A tyrosine on a helix of the target, an ArsR-type helix-turn-helix protein from the TACK group of archaea, offered its ring to three hydrophobic regions of side chain on the starting nanobody: two neighbors in CDR1 and a pair of separate positions in CDR3, one aliphatic and one aromatic. The structures described here, and every gain, loss or tie, were estimated by computation and not measured.

Target sequence: MKSLEIFLEGISNSAKKIIYRGVDQCYNMEKLERLASFFDALRSPTRLKILQVVAETDRPLHIEAVAKMLGINYAAIYRHIQALRQQGLLKVYEVGRSRVLALTRPQLLRQLLELADKFLSEAQG

Starting nanobody: QVQLAETGGGLVQPGGARTLSCAASESISSIIVLGWYRQAPGKPRELVAEITRGGNTNYGDSLKGRFTISRDNAANTVNLQMNNLAPEDTALYYCNALKDEEDEFKEYWGQGTQVTVSS

Residues are numbered sequentially along each chain, without an antibody numbering scheme. That tyrosine, target Tyr78, met binder Ile32, Val33, Leu98 and Phe105. CDR2 lay against target Tyr74, while binder Glu107 and Asp100 formed salt bridges with target Arg79 and Arg99, respectively. Each trial was made from, and compared with, the best design so far, called the reference.

## Trial 1: Two shorter or neutral groups in CDR3

D103N/E107D was strongly favored by the calculation and became the reference. Binder Asp107, one methylene shorter than glutamate, kept the packing and salt bridge with target Arg79, and binder Asn96 gained a hydrogen bond to the same arginine. Binder position 103, now uncharged, brushed target Gln82 as well as Arg85. A better arrangement around Arg79 is a plausible cause, although neither mutation was tested alone.

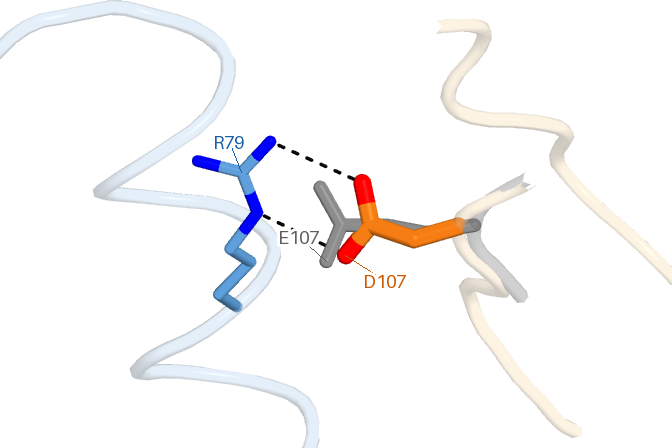
E107D beside target Arg79, with the old side chain gray, the new one orange and target residues blue. Only one of the repeated predictions is pictured each time, with dashes for its possible hydrogen bonds; the description keeps to bonds found in a majority of the models.

## Trial 2: Positions 96 and 98

N96E/L98A came out far behind in the prediction, with no reliable binding mode. Binder Asn96 had hydrogen-bonded to target Arg79, and Leu98 had rested on target Ala75 and Tyr78. Alanine would leave much of that surface uncovered, and glutamate might crowd the arginine despite its complementary charge.

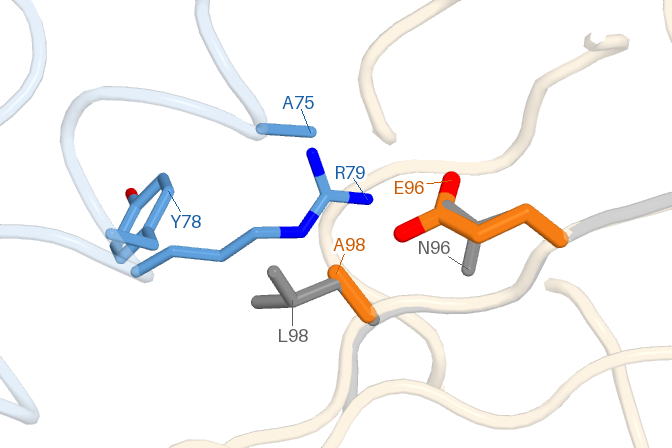
N96E/L98A laid onto the reference pose, near target Ala75, Tyr78 and Arg79.

## Trial 3: An acid and an aromatic ring

N96D/L98F also ranked far lower, and the nanobody could not be placed with confidence. Aspartate preserves the shape of binder Asn96 but adds a second negative charge near target Arg79, already paired with binder Asp107. Phenylalanine may have been too bulky for the space by target Ala75 and Tyr78.

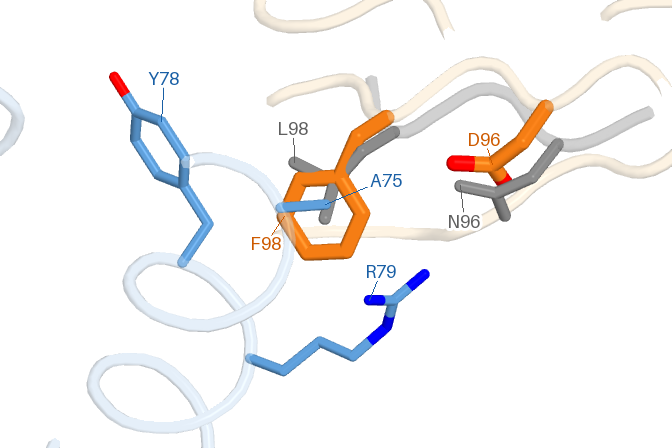
N96D/L98F with target Ala75, Tyr78 and Arg79.

## Trial 4: Positions 96 and 105

The calculation strongly disfavored N96H/F105I. Binder Phe105 had spanned target Ile63, Tyr78, Ile81, Gln82, Arg85 and Val92, whereas isoleucine packed only against Gln82. Binder His96 merely grazed target Ala75 and Arg79, and the arginine also lost its hydrogen bond to binder Tyr37 and its packing against Asp107. New hydrogen bonds from CDR2 to target Glu64 evidently did not compensate.

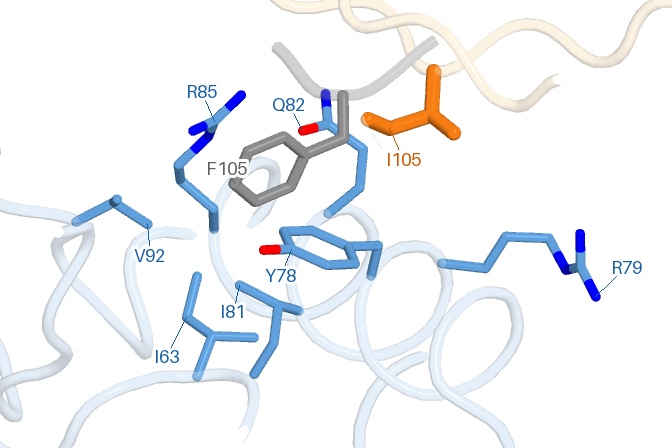
F105I amid target Ile63, Tyr78, Ile81, Gln82, Arg85 and Val92.

## Trial 5: Positions 98 and 100

L98T/D100E ranked much worse and gave no dependable model of the complex. Threonine put a short, partly polar side chain where binder Leu98 had covered target Ala75 and Tyr78. Glutamate retained the charge with which binder Asp100 had paired with target Arg99, making it the milder change chemically.

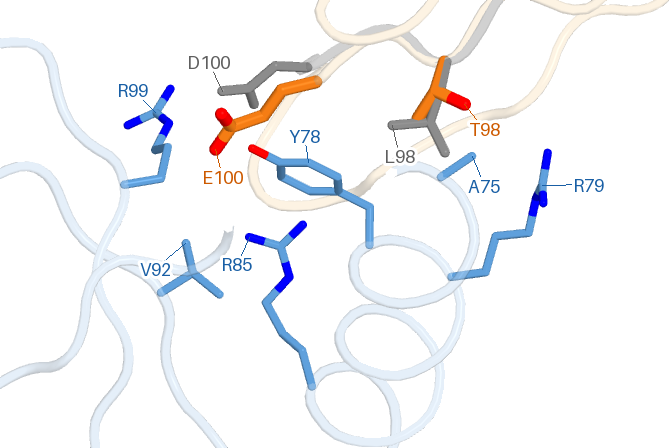
L98T/D100E laid onto the reference pose, with target Ala75, Tyr78 and Arg99.

## Trial 6: One more carbon at two sites

V33L/N103Q came out behind in the prediction. In CDR1, binder Val33 had touched target Tyr74, Ala75 and Tyr78, but the larger leucine lost Tyr78. Binder Gln103 stayed at the fringe of target Gln82 and Arg85. The hydrogen bond from binder Asn96 to target Arg79 and some nearby packing also disappeared, suggesting that leucine disturbed a close fit.

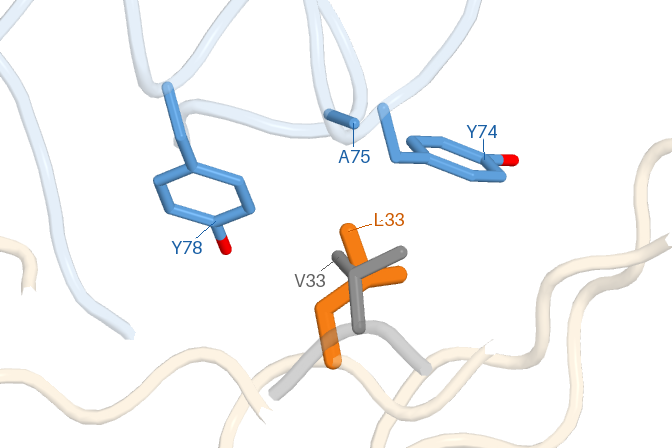
V33L against target Tyr74, Ala75 and Tyr78.

## Trial 7: Adjacent aspartates

E104D/F105D was heavily disfavored, and no convincing pose emerged. Binder Glu104 had made only glancing contact with target Gln82 and Arg85. The likelier cause was at binder position 105, where a small carboxylate, costly to strip of water, replaced a ring lying on target Ile63, Ile81 and Val92.

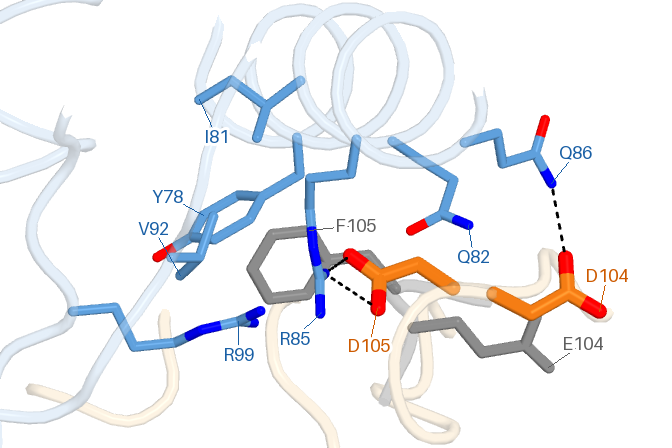
E104D/F105D near target Tyr78, Ile81, Gln82, Arg85 and Val92.

## Trial 8: Positions 98 and 100 again

L98I/D100E ranked higher and was carried forward as the new reference. Binder Ile98 kept the contacts with target Ala75 and Tyr78 and added Arg79. The longer binder Glu100 packed along target Arg99 while preserving the salt bridge. Either could explain the gain. This variant differed from that of trial 5 only at position 98, so isoleucine was clearly preferred to threonine, presumably for its larger, wholly nonpolar surface.

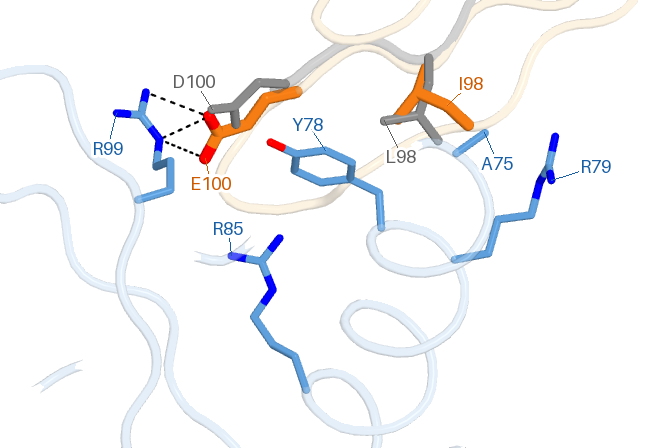
L98I/D100E with target Ala75, Tyr78, Arg79 and Arg99.

## Trial 9: CDR1 and CDR2 together

I28V/N56R fell far behind in the prediction. Binder position 28 had no stable target contact before or after. Binder Asn56 had lain on target Tyr74, but the arginine instead brushed target Glu56, Thr57 and Asp58 in an altered pose. Binder Asn58 also left Tyr74, and CDR3 lost packing against target Gln82 and Arg99.

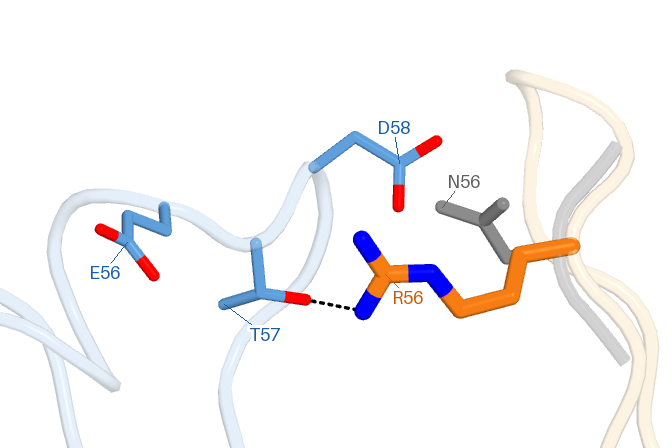
N56R near target Glu56, Thr57 and Asp58, with the old binder laid onto the new pose.

## Trial 10: Two positive charges in CDR2

N56R/T57K ranked far worse, leaving the binding mode unresolved. Binder Asn56 had contacted target Tyr74, while Thr57 had no lasting partner. Two added positive charges might be unwelcome near target Lys68, but the contacts did not establish a cause.

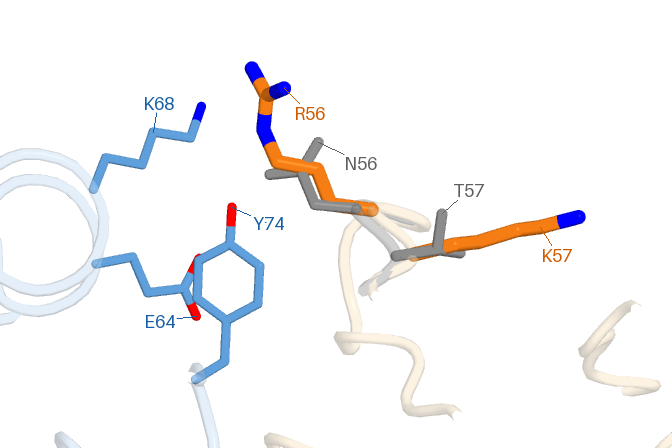
N56R/T57K laid onto the reference pose, near target Glu64, Lys68 and Tyr74.

## Trial 11: Arginine with glycine

N56R/N58G ranked about level with the reference, which was retained. Binder Arg56 packed against target Tyr74 here, and Gly58 gave up the contact that asparagine had made with that ring. Arginine at 56 was therefore tolerable in at least one setting, and cannot by itself account for the two preceding results.

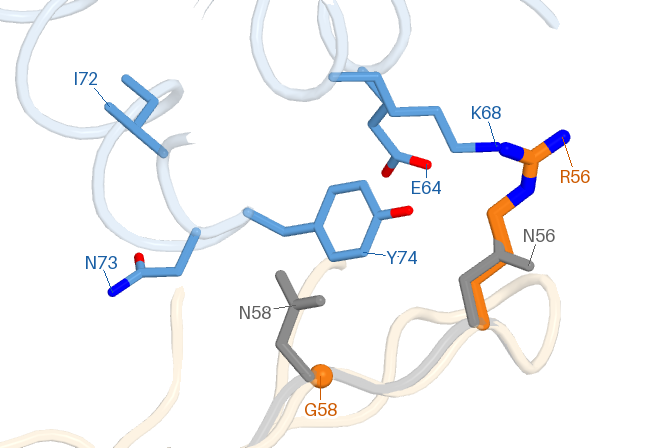
N56R/N58G near target Glu64, Lys68, Asn73 and Tyr74.

## Trial 12: Positions 52 and 107

T52L/D107F was strongly disfavored by the calculation, which found no trustworthy pose. Phenylalanine removed the charge that binder Asp107 had offered to target Arg79. In CDR2, leucine added bulk where binder Thr52 had fitted against target Glu64 and Tyr74. Either change could have been responsible.

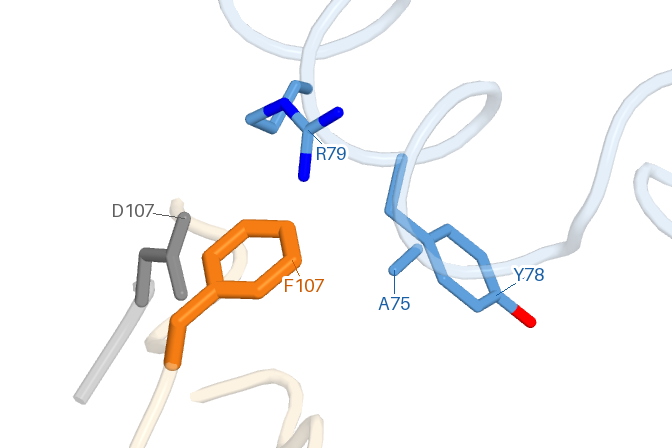
D107F beside target Ala75, Tyr78 and Arg79.

## Trial 13: Two glutamines

N58Q/E104Q left the ranking essentially unchanged and was not kept. Binder Gln58 reached target Asn73 as well as Tyr74, and binder Tyr37 and Glu50 gained hydrogen bonds to Asn73. Binder Gln104 still packed against target Gln82, suggesting that the charge there was dispensable, although Phe105 lost its contact with target Arg85.

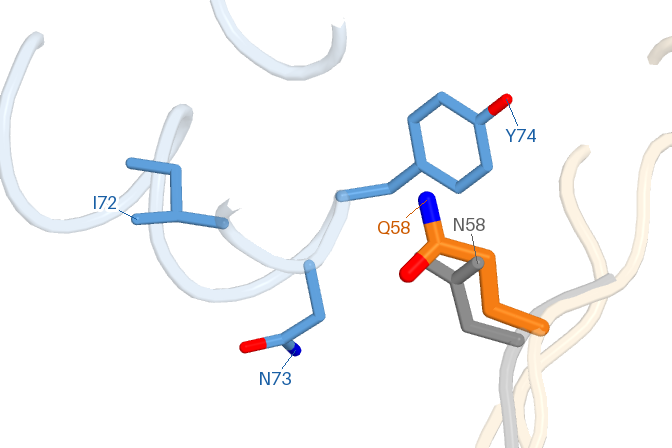
N58Q with target Ile72, Asn73 and Tyr74.

## Trial 14: Positions 33 and 52

V33P/T52D ranked much lower, without a confidently placed complex. Proline may have distorted the backbone where binder Val33 met target Tyr74, Ala75 and Tyr78. Aspartate in place of binder Thr52 would bring a negative charge close to target Glu64, a likely source of repulsion.

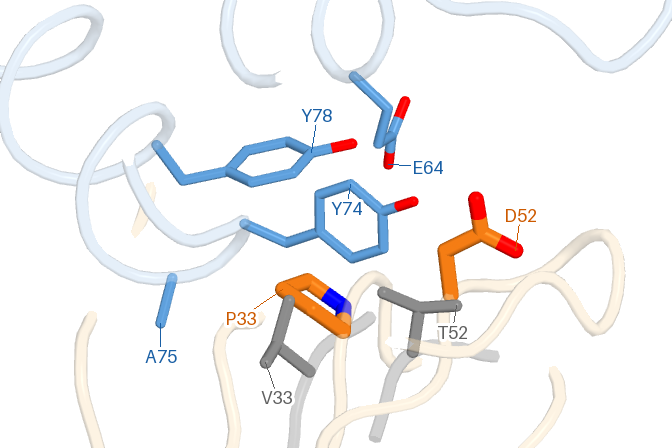
V33P/T52D near target Glu64, Tyr74, Ala75 and Tyr78.

## Trial 15: Two serines

The calculation made little distinction between N56S/N58S and the reference, which stayed in place. Binder Ser56 still lay against target Tyr74, while Ser58 only skimmed it. Binder Tyr37 and Glu50 again gained hydrogen bonds to target Asn73, and again the extra bonds brought no net advantage.

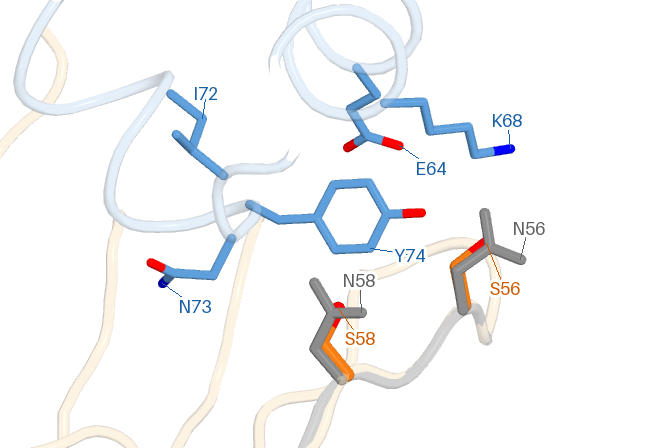
N56S/N58S beside target Asn73 and Tyr74.

## Trial 16: Positions 52 and 105

T52Y/F105M came out far behind, and its docking was uncertain. Tyrosine demanded much more room than binder Thr52 had occupied by target Glu64 and Tyr74. Methionine kept binder position 105 hydrophobic, but probably could not reproduce the broad, flat contact of the ring with target Tyr78, Ile81 and their neighbors.

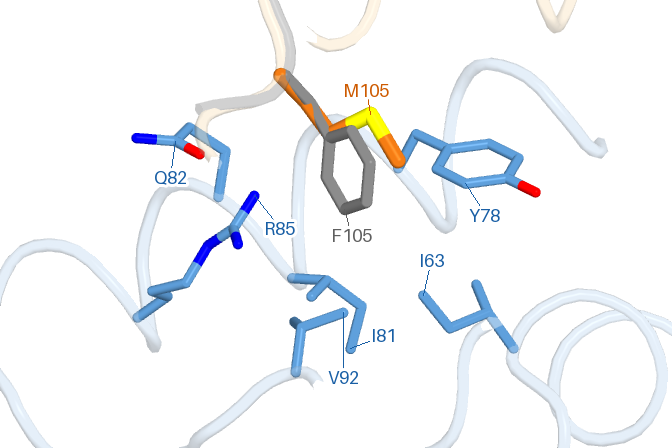
F105M laid onto the reference pose, among target Ile63, Tyr78, Ile81 and Val92.

## Trial 17: Positions 105 and 107

F105L/D107M ranked far worse and likewise produced no credible pose. Leucine offered less surface than binder Phe105 to the patch around target Tyr78 and Ile81, and methionine could not replace the salt bridge from binder Asp107 to target Arg79.

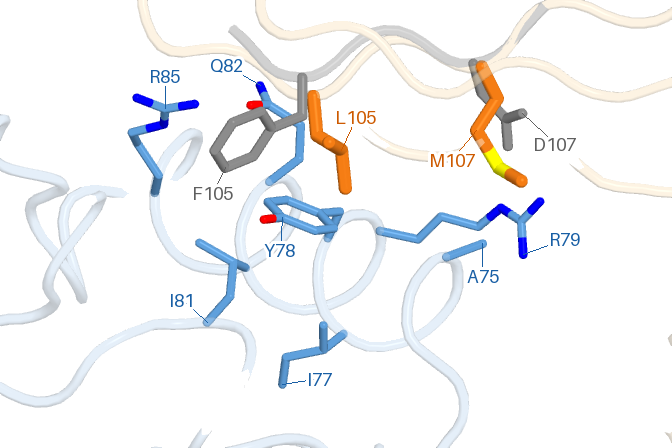
F105L/D107M laid onto the reference pose, with target Tyr78, Arg79, Ile81 and Gln82.

## The resulting design

The best design was that of trial 8, carrying L98I/D100E/D103N/E107D. It ranked far above the starting nanobody, and its predicted interface was of moderate confidence.

Final sequence: QVQLAETGGGLVQPGGARTLSCAASESISSIIVLGWYRQAPGKPRELVAEITRGGNTNYGDSLKGRFTISRDNAANTVNLQMNNLAPEDTALYYCNAIKEEENEFKDYWGQGTQVTVSS

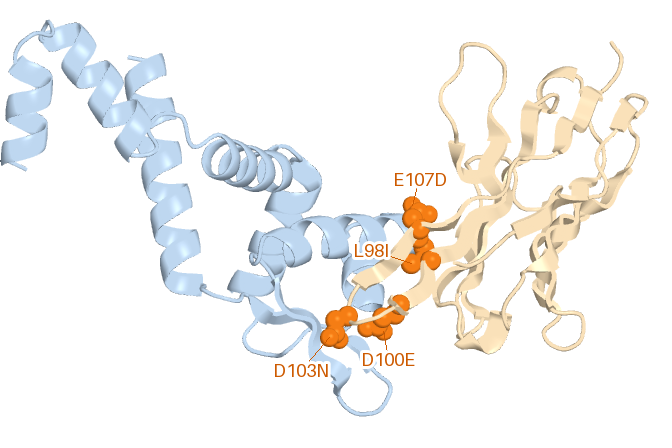
The whole final complex, with the target pale blue, the binder pale orange and the side chains that differ from the start as orange spheres.

## What the target wants from a binder

The predictions favored a close hydrophobic fit around target Tyr78, supplied by binder Ile32, Val33, Ile98 and Phe105, with the last extending to target Ile63, Ile81 and Val92. They also favored acidic partners for two target arginines: binder Glu100 for Arg99, and Asp107 for Arg79, supported by neutral hydrogen bonds from Asn96 and Tyr37. Near target Tyr74, binder Glu50 hydrogen-bonded to the backbone and a small Thr52 was preferred, while positions 56, 58 and 104 accepted some variation.

The calculation disfavored every variant that replaced binder Phe105, Asn96, Val33 or Thr52, removed the charge at 107, or put a small, polar or aromatic residue at 98. Since all mutations were made in pairs, these are changes to avoid on shared evidence, and most individual contributions remain inferred.